The target is an Lrp/AsnC family transcriptional regulator from Actinomycetes, possibly just one domain of it.

Target sequence: MDEIDQTIVNLLRTDGRTSYAELARRVGLTAPSVQDRVTKLEKNGIITGYKAVVDSETIGLGITALIGIIPDNSADHLDICERLRAIPQIESCYFLAGVECYQLKVRVPKMGDLETLIHRVGAIPGVAQTRTTITLSTKWEDRPQPVPPEQAGP

Starting binder sequence: MSLVDELVEISKEMADLLEDDDDAENLYEFHRKDNIMVKLFNSMSDEELEEAVERVKELSKDNKEMRQILYMLLVQRYERRLRKKKRRR

All structures and outcomes here come from computer prediction, and none has been confirmed by experiment.

What happens when the binder has glutamine in place of Glu6, asparagine in place of Tyr71, aspartate in place of Glu79 and valine in place of Leu82? Glu6 makes no lasting target contact. On the binder's fourth helix, Tyr71 rests against target Ile63, Met111 and Ile134, Glu79 hydrogen-bonds to target Thr130 and Thr132, and Leu82 grazes target Ile118.

Result: The mutant outperforms the starting design in silico and becomes the running best. Asp79 keeps the threonine bonds, Val82 meets target Gly122, and Asn71 gives up only Ile63. Binder Arg81 gains a salt bridge to target Glu115, while the binder's loop loses some polar contacts. Shorter side chains may let the helix sit closer, though no single mutation can be credited.

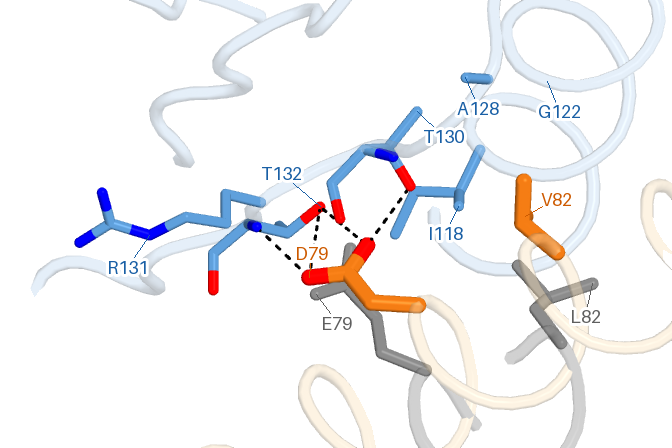
Aspartate in place of Glu79 and valine in place of Leu82 near target Gly122, Thr130 and Thr132, with old side chains gray, new ones orange and target residues blue. Here and below, any dashes link polar atoms that lie close in one sampled model; a bond that most other predictions lack is treated as absent in the text.

How does the binder fare with tyrosine in place of Phe30 and isoleucine in place of Val82? Phe30, on the second helix, contacts target Leu136, and Val82 lies against target Gly122.

Result: It scores far below the running best, and no reliable binding arrangement emerges. A hydroxyl beside leucine or extra bulk against glycine could be responsible.

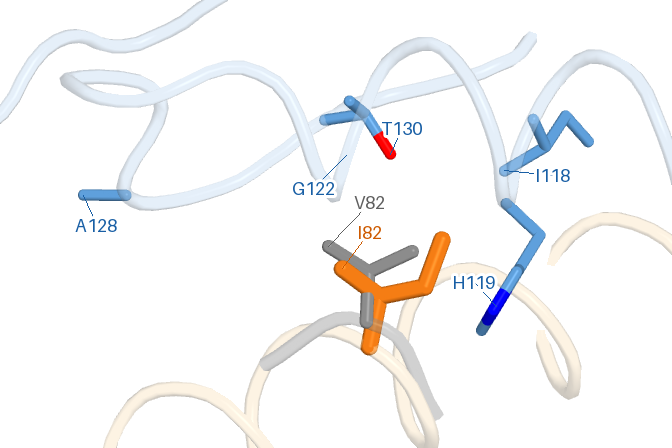
Isoleucine in place of Val82, near target Ile118, His119 and Gly122.

What about glycine in place of Asn71, methionine in place of Asp79 and glutamine in place of Lys85? Asn71 touches target Met111 and Ile134, Asp79 bonds to target Thr130 and Thr132, and Lys85 bonds to target His119.

Result: Computed binding goes down sharply, leaving the binder's placement uncertain. Methionine cannot reproduce aspartate's hydrogen bonds, and glycine may loosen the helix.

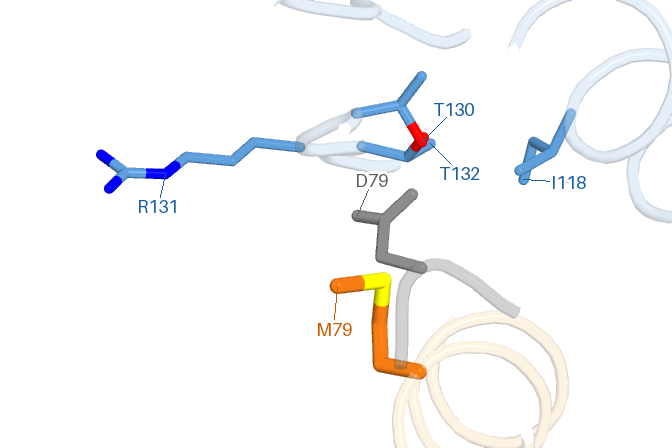
Methionine in place of Asp79, near target Thr130, Arg131 and Thr132.

What follows from asparagine in place of Leu18, tyrosine in place of Asp79, glycine in place of Lys85 and phenylalanine in place of Lys86? Leu18, on the first helix, brushes target Leu136. Asp79 holds the target threonines, Lys85 contacts target His119, and Lys86 bonds to the target backbone at Gly122, Ile124 and Val127.

Result: The set is predicted to be very harmful, and the complex cannot be modelled with confidence. Replacing two hydrogen-bonding anchors with aromatic rings is a plausible cause.

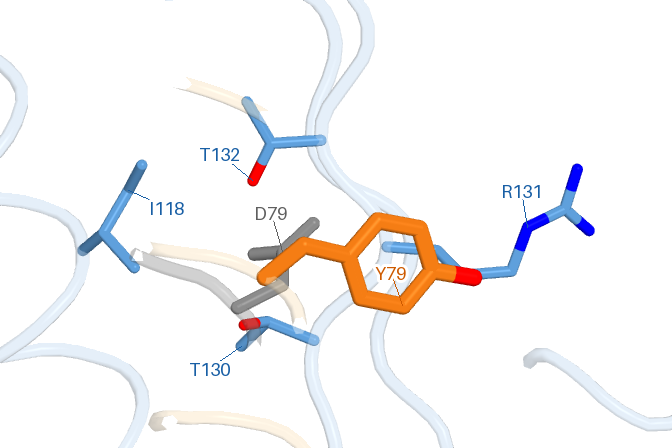
Tyrosine in place of Asp79, overlaid on the earlier design's pose near target Thr130, Arg131 and Thr132.

What is the effect of asparagine in place of Asp79 and isoleucine in place of Arg83? Asp79 lies along the target strand from Thr130 to Thr132, and Arg83 touches target Gln129.

Result: This mutant badly underperforms the running best in silico, with no dependable pose. Asparagine keeps aspartate's shape but not its charge, so the carboxylate may matter, although losing Arg83 could also be the cause.

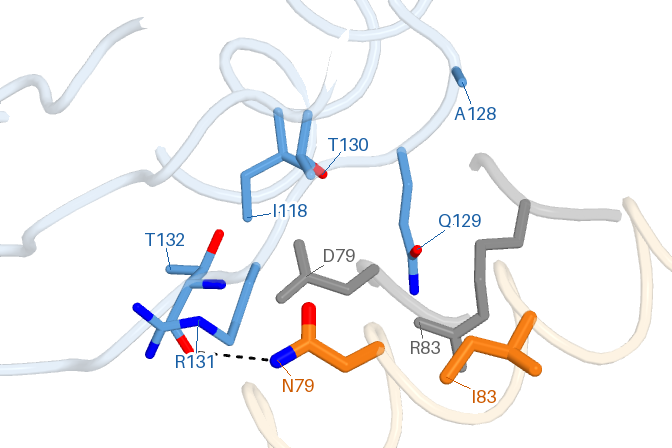
Asparagine in place of Asp79 and isoleucine in place of Arg83, beside target Gln129 to Thr132.

How do tyrosine in place of Gln68 and isoleucine in place of Asn71 compare? Gln68 hydrogen-bonds to the backbone of target Leu136, and Asn71 sits against target Met111 and Ile134.

Result: The pair scores well below the running best and yields no trustworthy complex. Tyrosine probably cannot make glutamine's backbone bond, and branched isoleucine may fit poorly.

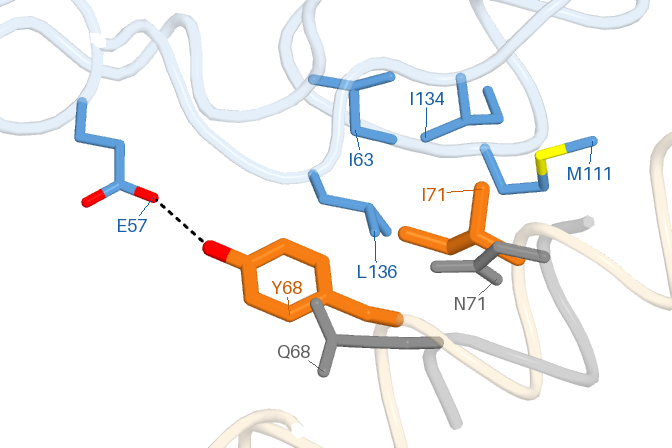
Isoleucine in place of Asn71 and tyrosine in place of Gln68, near target Met111, Ile134 and Leu136.

What if the binder takes leucine in place of Asn71, glutamine in place of Val75 and asparagine in place of Arg81? Asn71 contacts target Met111 and Ile134, Val75 contacts target Thr132 and Ile134, and Arg81 pairs with target Glu115.

Result: Computed binding drops steeply, and the docking becomes unreliable. Glutamine may be too long and polar for the space at 75, and asparagine cannot form the salt bridge.

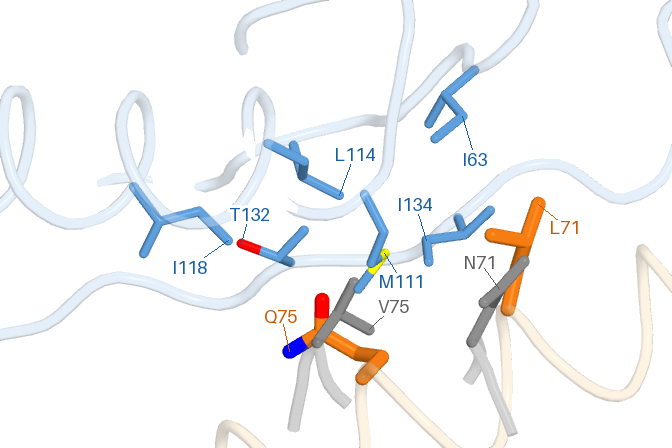
Glutamine in place of Val75 and leucine in place of Asn71, near target Met111, Thr132 and Ile134.

What comes of tyrosine in place of both Asp79 and Val82? The aspartate bonds to target Thr130 and Thr132, and the valine faces target Gly122.

Result: These mutations are predicted to be strongly harmful, with no convincing fit found. Two large rings probably crowd a surface that accommodates short side chains.

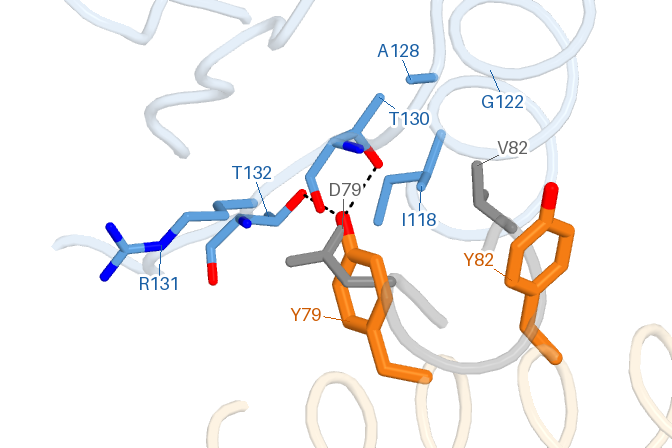
Tyrosine in place of Asp79 and Val82, near target Gly122, Thr130 and Thr132.

What happens with alanine in place of Tyr78, glutamine in place of Asp79 and leucine in place of Val82? Tyr78 covers Met111, Glu115 and Ile118 on a target helix, Asp79 holds the target threonines, and Val82 touches target Gly122.

Result: The mutant scores far below the running best, and its position is unresolved. The starting design already accommodates leucine at 82, so suspicion falls more on the lost carboxylate or the lost ring.

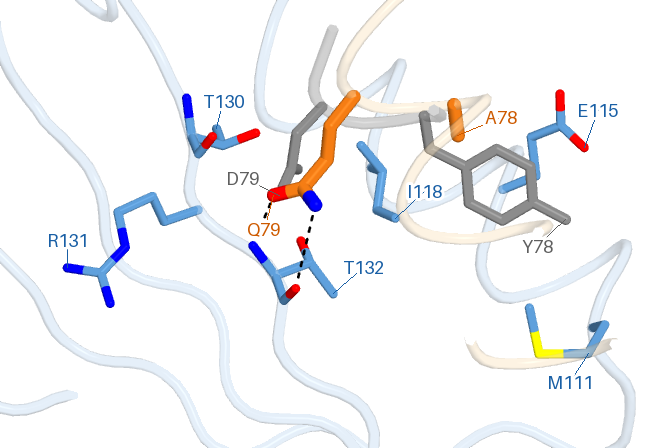
Glutamine in place of Asp79 and alanine in place of Tyr78, near target Glu115, Ile118, Thr130 and Thr132.

How does the binder do with arginine in place of Val38 and alanine in place of Tyr78? Val38, on the second helix, has no stable target contact, while Tyr78 lies over target Met111, Glu115 and Ile118.

Result: Computed binding goes up, and both mutations enter the running best. Ala78 touches only Ile118, and Arg38 stays clear of the target. Binder Arg77 takes over the Glu115 salt bridge from Arg81, perhaps using the room left by the ring. Tyr78 thus looks dispensable, which points to position 79 in the previous mutant.

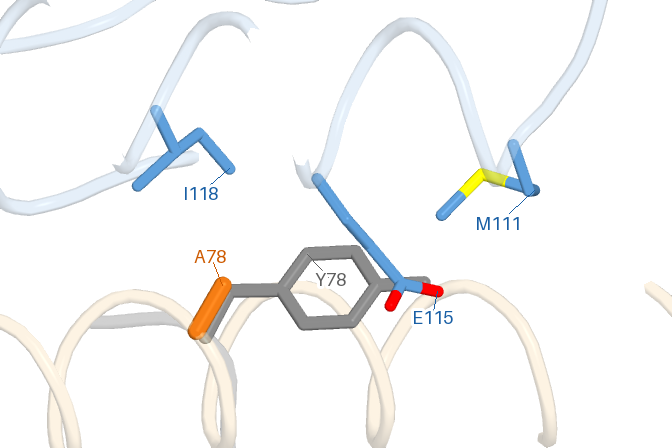
Alanine in place of Tyr78, near target Met111, Glu115 and Ile118.

What about glutamate in place of Asp21, glutamine in place of Met72 and glutamate in place of Arg81? Asp21, in a loop, forms a salt bridge with target Lys139. Met72 only skims target Ile134 and Leu136, and Arg81 now has no regular partner.

Result: The trio is predicted to be helpful and is carried forward. Glu21 keeps the salt bridge and adds a hydrogen bond to target Ser137, and Glu81 touches target His119. Gln72 bonds to the target backbone at Thr132 and Ile134. An amide can both donate and accept hydrogen bonds, which suits an exposed strand and may explain part of the gain.

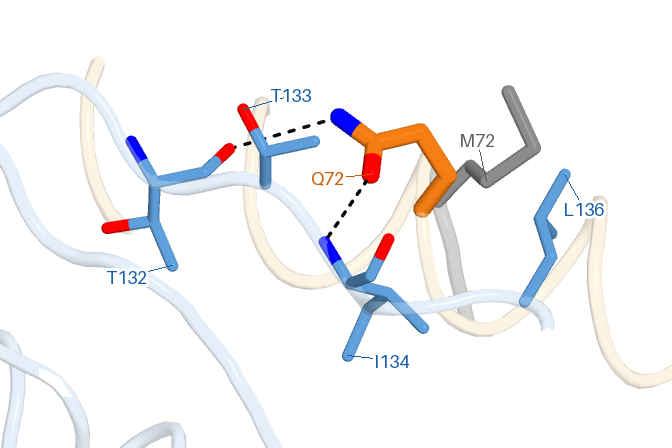
Glutamine in place of Met72, beside target Thr132, Thr133, Ile134 and Leu136.

What is the effect of lysine in place of Asp79 and alanine in place of Lys85? Asp79 still bonds to target Thr130 and Thr132, whereas Lys85 no longer keeps a target contact.

Result: The mutant underperforms the running best in silico by a wide margin, with no credible pose. The likelier cause is Lys79, which cannot accept hydrogen bonds and brings positive charge near target Arg131.

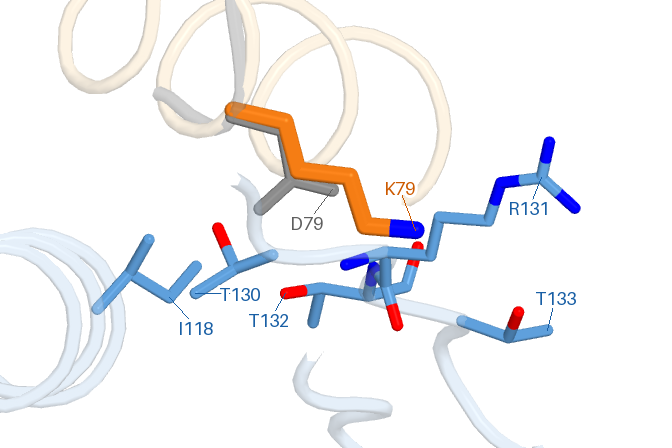
Lysine in place of Asp79, overlaid on the earlier design's pose near target Thr130, Arg131 and Thr132.

How does glutamate in place of both Arg77 and Lys86 play out? Arg77 pairs with target Glu115, and Lys86 bonds to the target backbone at Gly122, Ile124 and Val127.

Result: Computed binding goes down. Glu77 loses the salt bridge, while Glu86 loses the backbone bonds and sits near the like-charged Asp72 of the target. Both sites appear to prefer positive charge, though their effects are not separated.

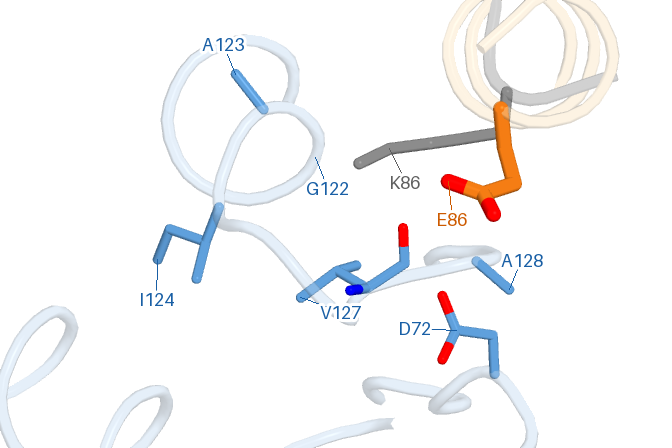
Glutamate in place of Lys86, near target Asp72, Gly122, Ile124 and Val127.

What follows from glutamine in place of Asn71 and aspartate in place of Gln72? Asn71 touches target Met111 and Ile134, and Gln72 bonds to the target backbone at Thr132 and Ile134.

Result: This pair scores below the running best. Gln71 retains only Met111, and binder Asp72 touches Ile134 without the backbone bonds. Aspartate is shorter and cannot donate a hydrogen bond, which probably contributes.

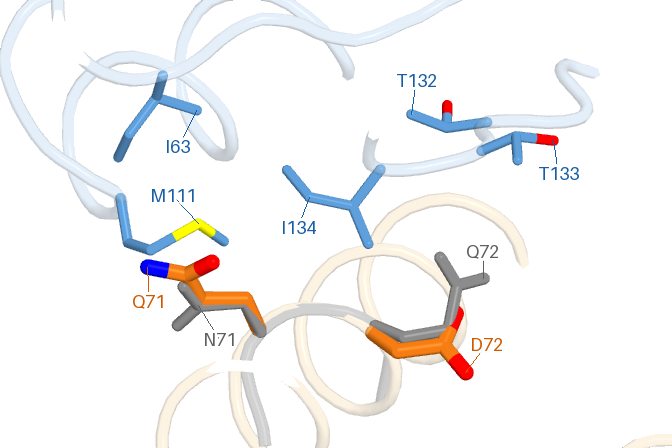
Glutamine in place of Asn71 and aspartate in place of Gln72, near target Met111, Thr132 and Ile134.

What happens with glutamine in place of Leu27 and alanine in place of Val75? Leu27, on the second helix, has no persistent target contact, and Val75 nestles among target Leu114, Ile118, Thr132 and Ile134.

Result: The mutant outperforms the running best in silico and replaces it. Ala75 keeps Thr132 and Ile134, Gln27 stays off the target, and binder Asp22 regains a salt bridge to target Lys139. Alanine may ease a tight fit, but the contacts do not clearly explain the gain.

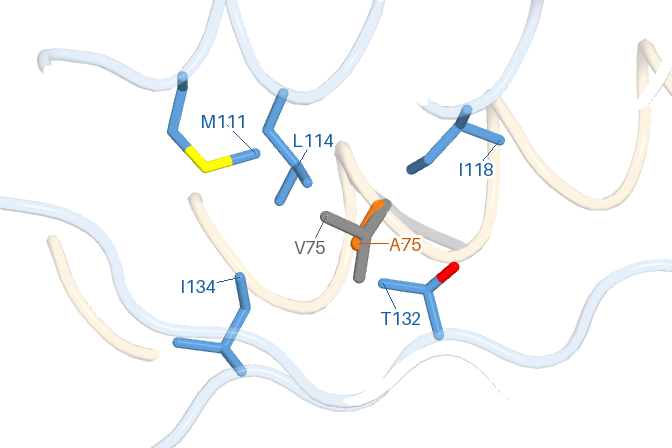
Alanine in place of Val75, near target Leu114, Ile118, Thr132 and Ile134.

That mutant is the overall best, scoring far above the starting design with a confidently predicted interface.

Final binder sequence: MSLVDQLVEISKEMADLLEDEDDAENQYEFHRKDNIMRKLFNSMSDEELEEAVERVKELSKDNKEMRQILNQLLAQRADREVRKKKRRR

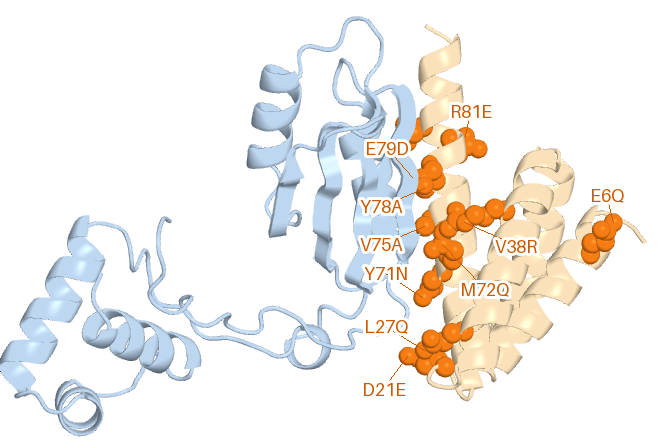
The final complex, with the target pale blue, the binder pale orange and side chains that differ from the start as orange spheres.

For this target, the predictions favor a binder helix that lies along the target's strand and neighboring helix, with small side chains at binder positions 75, 78 and 82 and asparagine at 71. They favor a carboxylate at binder 79 for target Thr130 and Thr132: every mutant lacking one fares far worse, although each also carries other mutations. Binder Gln68, Gln72 and Lys86 supply hydrogen bonds to the target backbone, and binder Arg77 answers target Glu115. Away from that helix, nonpolar binder Leu18 and Phe30 meet target Leu136, and acidic residues at binder 21 and 22 pair with target Lys139. The changes to avoid, judging by these combined mutations, are loss of the acid at 79, added bulk at 75 or 82, replacement of the glutamines at 68 or 72, and negative charge at 77 or 86.